A surface rich in alanine and glycine gives a binder little to hold. That is the problem at this site on the Stress responsive A/B Barrel Domain from Streptosporangiales, where helices and a neighbouring strand present mostly small or nonpolar side chains, exposed backbone and a few arginines. The binder is a 122-residue nanobody. All structures and effects on binding described here are computed, not measured in a laboratory.

Target sequence: MLRHIIMLRWTPEATEDQKKAAEAGFRALPGAIAQIRGLACGPDLGLSTGAHDFAAVLDFDGADDWRVYQGHPAHRALVDGLIRPILDERASVQFDV

Starting nanobody: QWQLVESGGGLVQAGGSLRLSCTASGFTFSDYTMGWYRQTAGNEREWVAAISTQGIALYADSVKGRFTISRDNAKNTVYLQMNSLKPEDTAVYYCAAKVESSRRGRVGPTYWGQGTPVTVSS

Here is the predicted structure of the unmutated complex.
């Protein structure tokens, strides 16, 4: 099982509606991308200073399925439509679980 | 038992419009991400649009600006308004439902409708 973790920092101009839309867009992905085996995502809880603003964890059977996700039109729709307009910083890592 | 029933397909001339509907039963509709897919003979199903439980929509590039997905949770129904139709939109259109994953959860299986054929003539 491959686990893909994304951490996002929003721009100062991002509205609450835009942040909610980005979260809802992530939650729509499993309905569009069959290769997603698991999804957990949400805003930072504010427990420590310097944290990113949002995280998503996606699970795949392996790297081939992760590449299908990366090239999927639903992924492109989420990134271009909902994330990029409010994105300041993105970090990610993939590892075996 | 769960059920998804599509309707609204048919014949239309290029440039015309159709509205597809999909009515759900047997599960808590408001917990499900809904989507539309389409399939031509000999090809895999192609994702068209998805809508989250909160009403946020995503579209494939090929339909963006022409198609609109919407949902009415009170009627357990998802819609696809298809405008400016082209011959290449000819396909069988399938409604799909998948439980929106929890913050900790694995996603469940996809539930599929029977499909509704759409033909766009030139």
């Amino acid at each position: 099982m491959l686990r893909h973790i994304i951490m996002l920092r929003w721009t100062p101009e991002a509205t609450e509606d835009q942040k909610k839309a980005a979260e809802a867009g992530f939650r729509a992905l499993p309905g569009a991308i069959a290769q997603i085996r698991g999804l957990a995502c949400g805003p930072d809880l504010g427990l420590s200073t310097g944290a990113h603003d949002f995280a998503a964890v996606l699970d795949f059977d392996g790297a081939d399925d992760w590449r299908v996700y990366q090239g999927h039109p639903a992924h492109r729709a989420l990134v271009d439509g909902l994330i990029r307009p409010i994105l300041d910083e993105r970090a990610s890592v993939q590892f075996d679980v | 038992q769960w059920q998804l029933v599509e309707s609204g397909g048919g014949l239309v001339q290029a440039g015309g419009s159709l509205r597809l509907s999909c009515t759900a039963s047997g599960f808590t509709f408001s917990d499900y991400t809904m989507g539309w897919y389409r399939q031509t003979a000999g090809n895999e199903r192609e994702w068209v649009a998805a809508i989250s439980t909160q009403g946020i929509a995503l579209y494939a590039d090929s339909v963006k600006g022409r198609f609109t997905i919407s949902r009415d949770n009170a009627k357990n129904t998802v819609y696809l308004q298809m405008n400016s139709l082209k011959p290449e939109d000819t396909a069988v259109y399938y409604c799909a439902a998948k439980v929106e994953s929890s913050r900790r959860g694995r996603v469940g299986p996809t539930y599929w409708g029977q499909g509704t054929p759409v033909t766009v003539s030139s």

Numbering is sequential along each chain, not by an antibody scheme, and every edit is in the binder. In the starting model, CDR1 and CDR2 lie against the target's helices alongside framework residues Y37, W47 and D61, while CDR3 reaches target R27, P30 and R37. This design is the current lead at the outset.

## Mutant 1: I56→V

For I56→V, the model expects binding to rise sharply, and the mutant becomes the current lead. Valine rests against target A21 and A24, just as isoleucine does at this CDR2 position, while binder T33 loses its hydrogen bond to the backbone of target R27. The contacts alone do not explain the gain. Perhaps a side chain one carbon smaller lets the loop sit more comfortably against the helix.

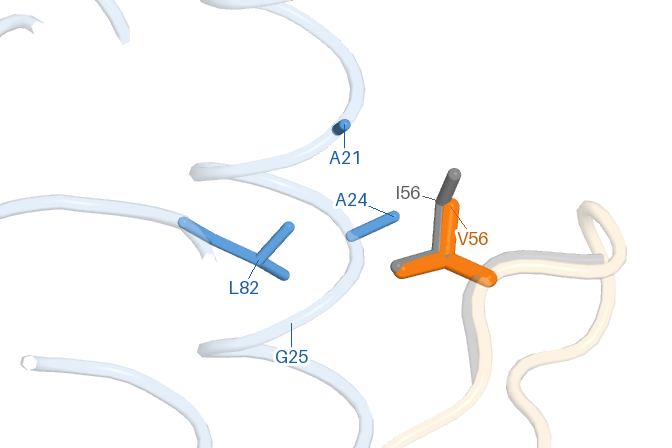
The I56→V edit, with the old side chain in gray, the new one in orange, and target A21, A24, G25 and L82 in blue. Each close-up shows one of several predicted models, with close polar atoms joined by dashes; only those that persist from model to model count as bonds in the text.

## Mutant 2: T110→R

Once T110→R is made, the binder is predicted to grip more loosely than the current lead does. Threonine at this CDR3 position has no consistent target contact. Arginine hydrogen-bonds to the backbone of target P30 and G31 and lies against G31 and A34, but binder K98 loses its own bond to P30. The two basic side chains may be competing for the same backbone. T110 stays.

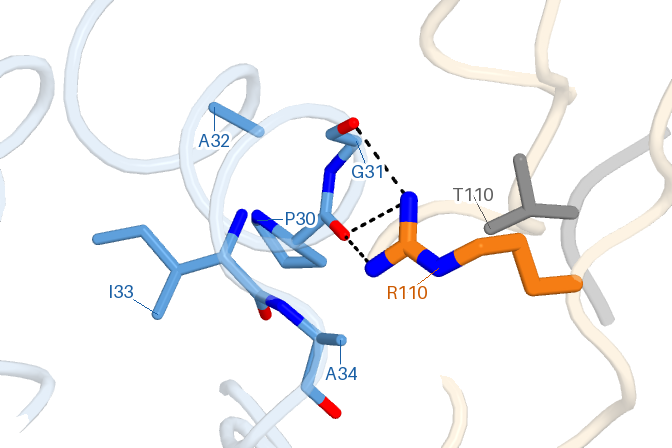
T110→R beside target residues P30 through A34.

## Mutant 3: V56→S

Set against the current lead, V56→S is predicted to bind far worse. Valine covers target A21 and A24, whereas with serine the model cannot place the binder reliably. A small hydroxyl-bearing side chain is probably a poor partner for alanine methyl groups, so valine is kept.

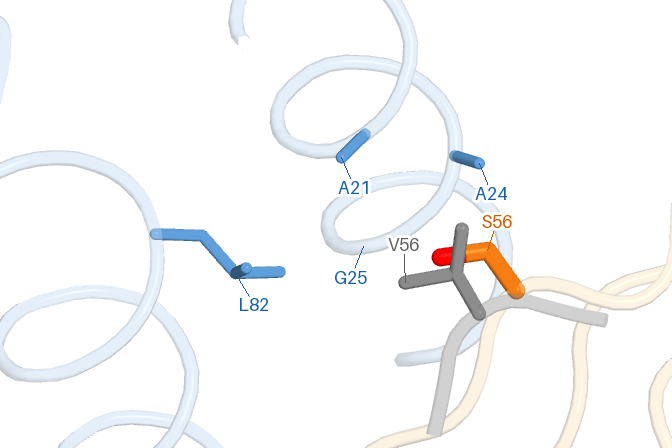
V56→S with target A21, A24, G25 and L82.

## Mutant 4: T33→W

The prediction classes T33→W as strongly affinity-reducing, and it is dropped. Threonine in CDR1 touches target A28. Tryptophan keeps that contact, hydrogen-bonds to the A28 backbone and spreads over target G31 and A32. The extra contacts do not account for the loss, though fitting an indole against this helix may disturb the seating of the whole binder.

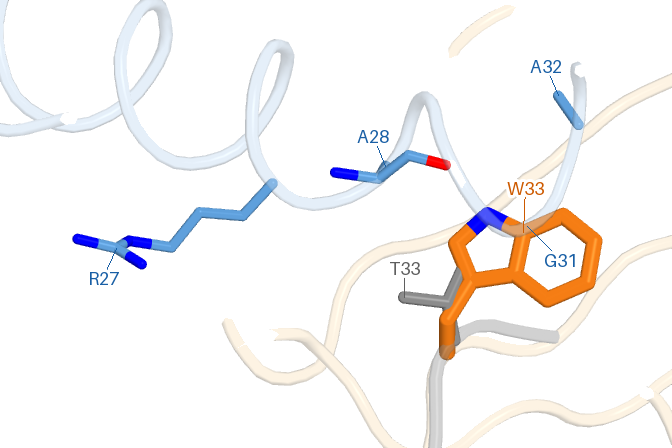
T33→W with target R27, A28, G31 and A32.

## Mutant 5: V56→Y

Swapped into the current lead, V56→Y severely impairs modelled binding. Valine's fit against target A21 and A24 gives way to an uncertain complex. Tyrosine is presumably too large, and taken with isoleucine and serine it suggests a position suited to something compact and nonpolar. V56 remains.

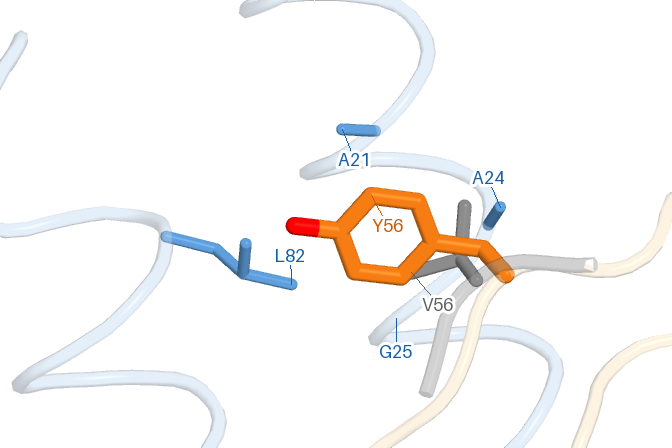
V56→Y near target A21, A24, G25 and L82.

## Mutant 6: L58→F

The predicted consequence of L58→F is much weaker binding, so leucine stays. In the current lead, this CDR2 residue nestles against target A77, L78 and L82, but the mutant has no dependable docked arrangement. Phenylalanine is also hydrophobic, so the likely difficulty is the shape of its broad, rigid ring.

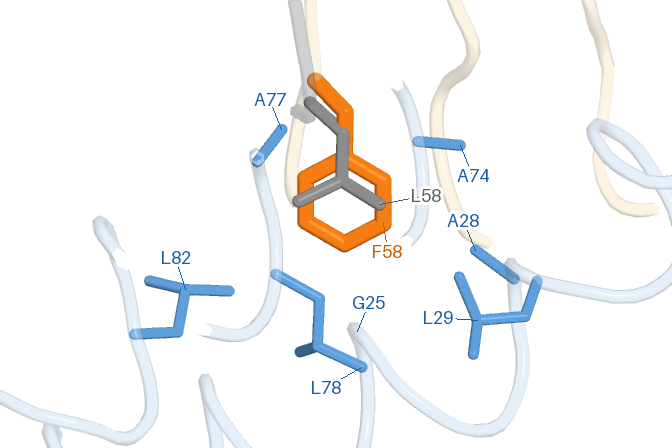
L58→F among target residues including A28, L29, A77, L78 and L82.

## Mutant 7: R103→V

With R103→V, the model expects binding to hold about level. The CDR3 arginine sits near the like charge of target R27, and valine makes no lasting contact. Removing that charge might seem helpful, but any repulsion is apparently mild, perhaps because solvent screens it. The edit is not carried forward.

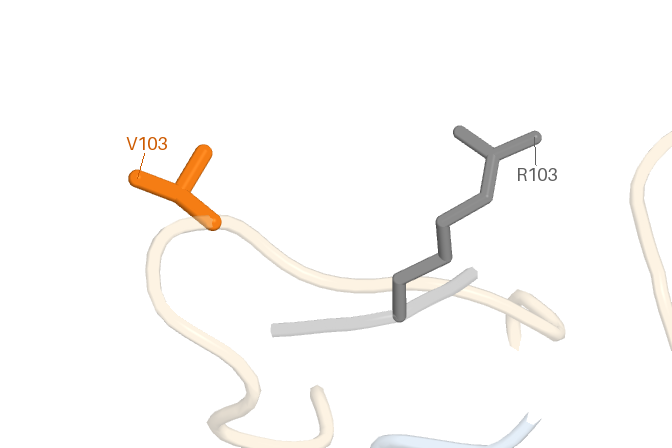
R103→V, with the old binder superposed on the new pose and no target residue near enough to draw.

## Mutant 8: E100→R

After E100→R, the computed grip is far looser than the current lead's. Glutamate in CDR3 lies against target R27, and with arginine in its place the model finds no convincing way to dock. Reversing the charge directly beside a target arginine is a plausible cause. E100 is retained.

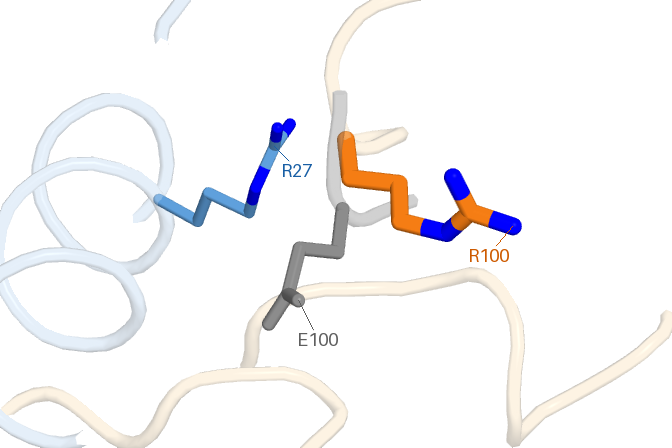
E100→R with target R27.

## Mutant 9: S101→M

The model judges S101→M a far worse binder than the current lead. This CDR3 serine only grazes target R27, yet methionine leaves the binder's placement unresolved. So light a contact explains little, although the loop may lack room for a long side chain. Serine stays.

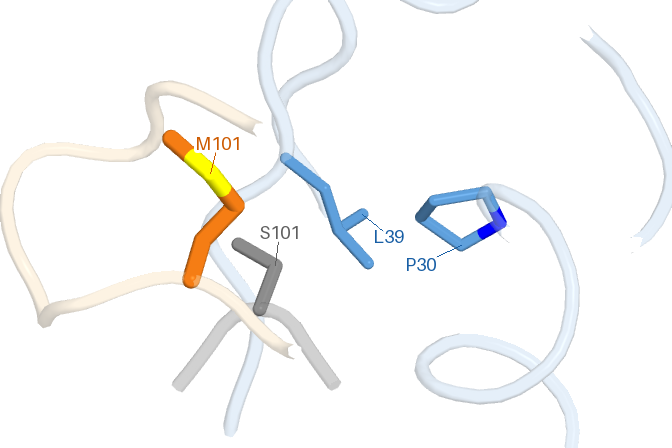
S101→M with target P30 and L39.

## Mutant 10: R106→S

R106→S comes out roughly affinity-neutral in the prediction. Serine removes a CDR3 positive charge near target R37 and just brushes that residue, while binder K98 loses its hydrogen bond to the backbone of target P30. The effects may cancel, or both may be small. The current lead is unchanged.

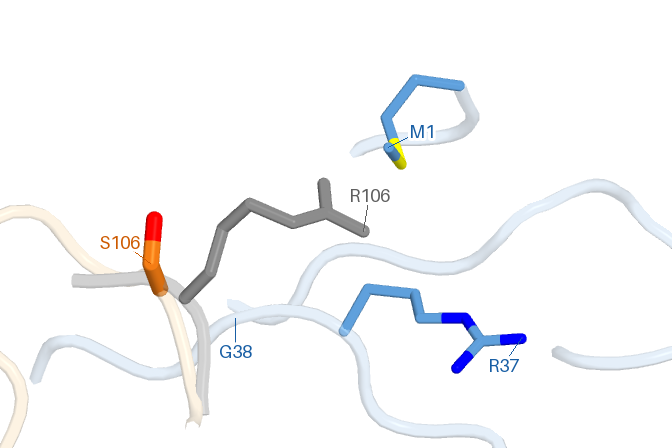
R106→S with target M1, R37 and G38.

## Mutant 11: L58→R

Introducing L58→R is predicted to damage binding badly. Leucine meets target A77, L78 and L82, while the arginine mutant yields no trustworthy complex. That nonpolar patch probably offers neither room for a longer side chain nor compensation for burying a charge. L58 is kept.

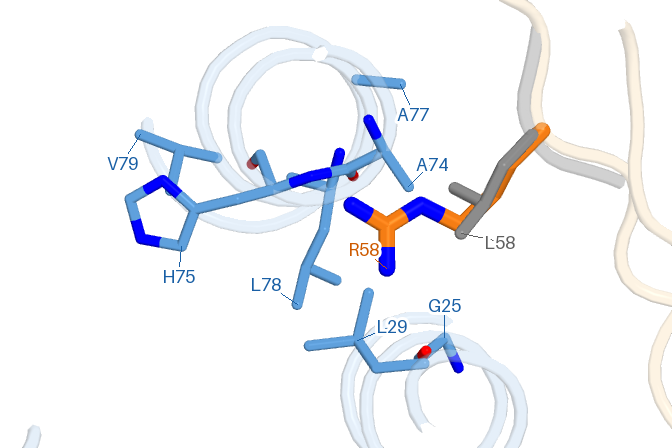
L58→R, with the mutant superposed on the earlier design's pose, near target residues including L29, A74, A77 and L78.

## Mutant 12: T33→L

The effect of T33→L is that computed binding worsens. Leucine keeps threonine's contact with target A28 and also reaches R27. As with tryptophan, touching more of the helix does not help, though the penalty is smaller. Threonine, which stays, may suit this spot through its small size or its hydroxyl.

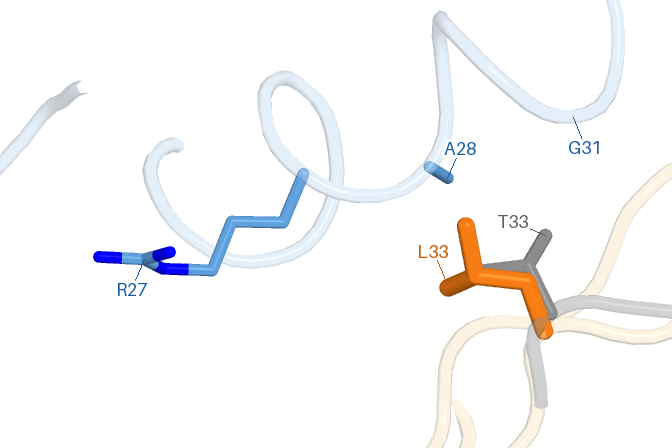
T33→L with target R27, A28 and G31.

## Mutant 13: L58→W

For L58→W, binding is expected to fall steeply. The model no longer settles on a binding position, so there are no reliable contacts to compare with leucine's on target A77, L78 and L82. Phenylalanine, arginine and tryptophan are all larger than leucine, which points to limited space as their shared problem. Leucine remains.

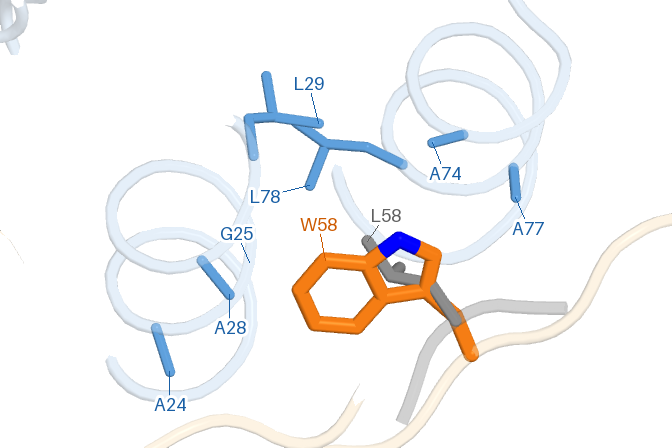
L58→W among target residues including A24, A28, L29, A77 and L78.

## Mutant 14: S102→P

Once S102→P is made, the binder is predicted to grip more tightly, and this mutant becomes the current lead. Serine and proline both make only glancing contact with target R27, so the contacts give no explanation. Proline restricts the backbone and may hold CDR3 in a shape suited to the target.

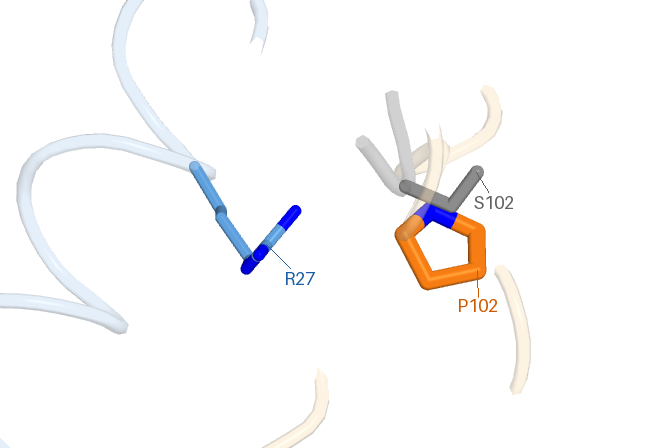
S102→P with target R27.

## Mutant 15: R104→G

Compared with the current lead, R104→G is modelled to bind better, and it is carried forward. Arginine skims target L39, and glycine lightly touches both L39 and A40. The difference in contact is small. Shedding a bulky positive side chain, or gaining glycine's backbone freedom, may let CDR3 settle against this strand.

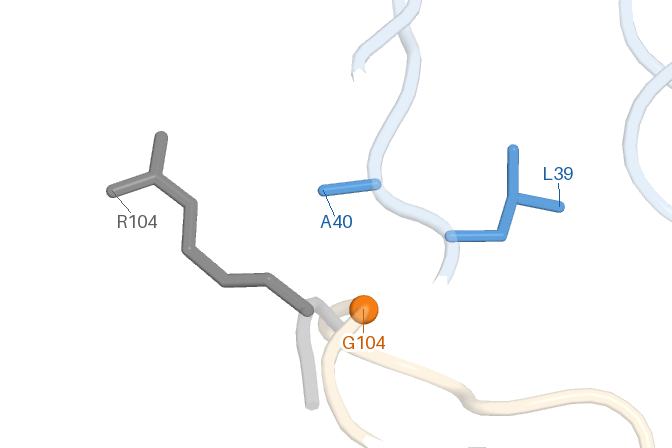
R104→G with target L39 and A40.

## Mutant 16: E100→D

E100→D is classed by the model as affinity-reducing. Aspartate keeps glutamate's contact with target R27 and adds a salt bridge to it, so the contacts do not explain the decline. The shorter side chain may reach its partner at some cost to loop geometry. With the arginine mutant, this suggests that both length and charge matter. Glutamate stays.

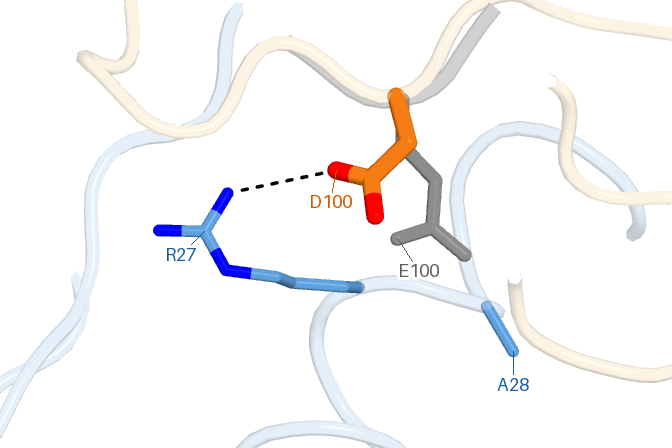
E100→D with target R27 and A28.

## The resulting design

The best design of the series carries I56→V, S102→P and R104→G. It is predicted to bind far better than the start, and its interface is modelled with confidence.

Final nanobody: QWQLVESGGGLVQAGGSLRLSCTASGFTFSDYTMGWYRQTAGNEREWVAAISTQGVALYADSVKGRFTISRDNAKNTVYLQMNSLKPEDTAVYYCAAKVESPRGGRVGPTYWGQGTPVTVSS

Its CDR3 backbone makes hydrogen bonds not seen at the start: binder S101 to target R27, and binder G105 and V107 to the backbone of target L39 and R37, respectively. These cannot be assigned to any one edit.

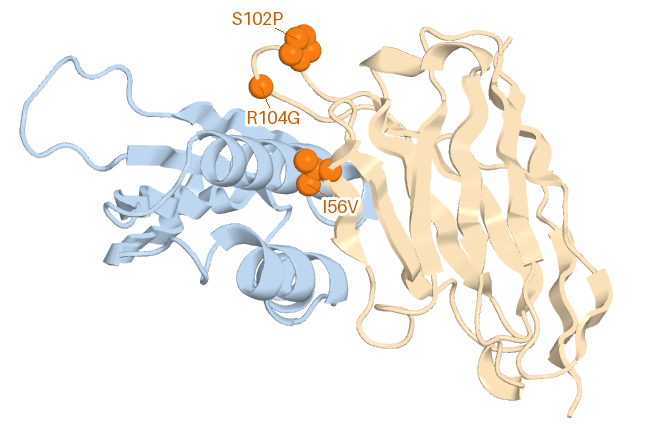
The whole final complex, with the target in pale blue, the binder in pale orange and the side chains that differ from the start as orange spheres.

## What this target wants

Against the helices, the predictions favor modestly sized side chains: binder T33 on target A28, a compact, nonpolar V56 on target A21 and A24, and an aliphatic L58 on target A77, L78 and L82. The framework also contributes contacts, though no mutant tests them. Binder Y37 hydrogen-bonds to the backbone of target G31 and A32, binder W47 covers target A32 and H72 to A74, and binder D61 forms a salt bridge with target R76.

In CDR3, the predictions favor glutamate at 100 beside target R27, a small serine at 101, proline at 102 and glycine at 104, probably in large part for the loop shape they allow. Binder K98 and V107, also untested, meet the target around P30 and R37.

The models argue against larger side chains at binder positions 33, 56, 58 and 101, a small polar one at 56, a shortened acid at 100, and arginine at 58, 100 or 110. Removing the positive charge at 103 or 106 makes little predicted difference. On this surface, a comfortable fit appears to count for more than an added hydrogen bond or salt bridge.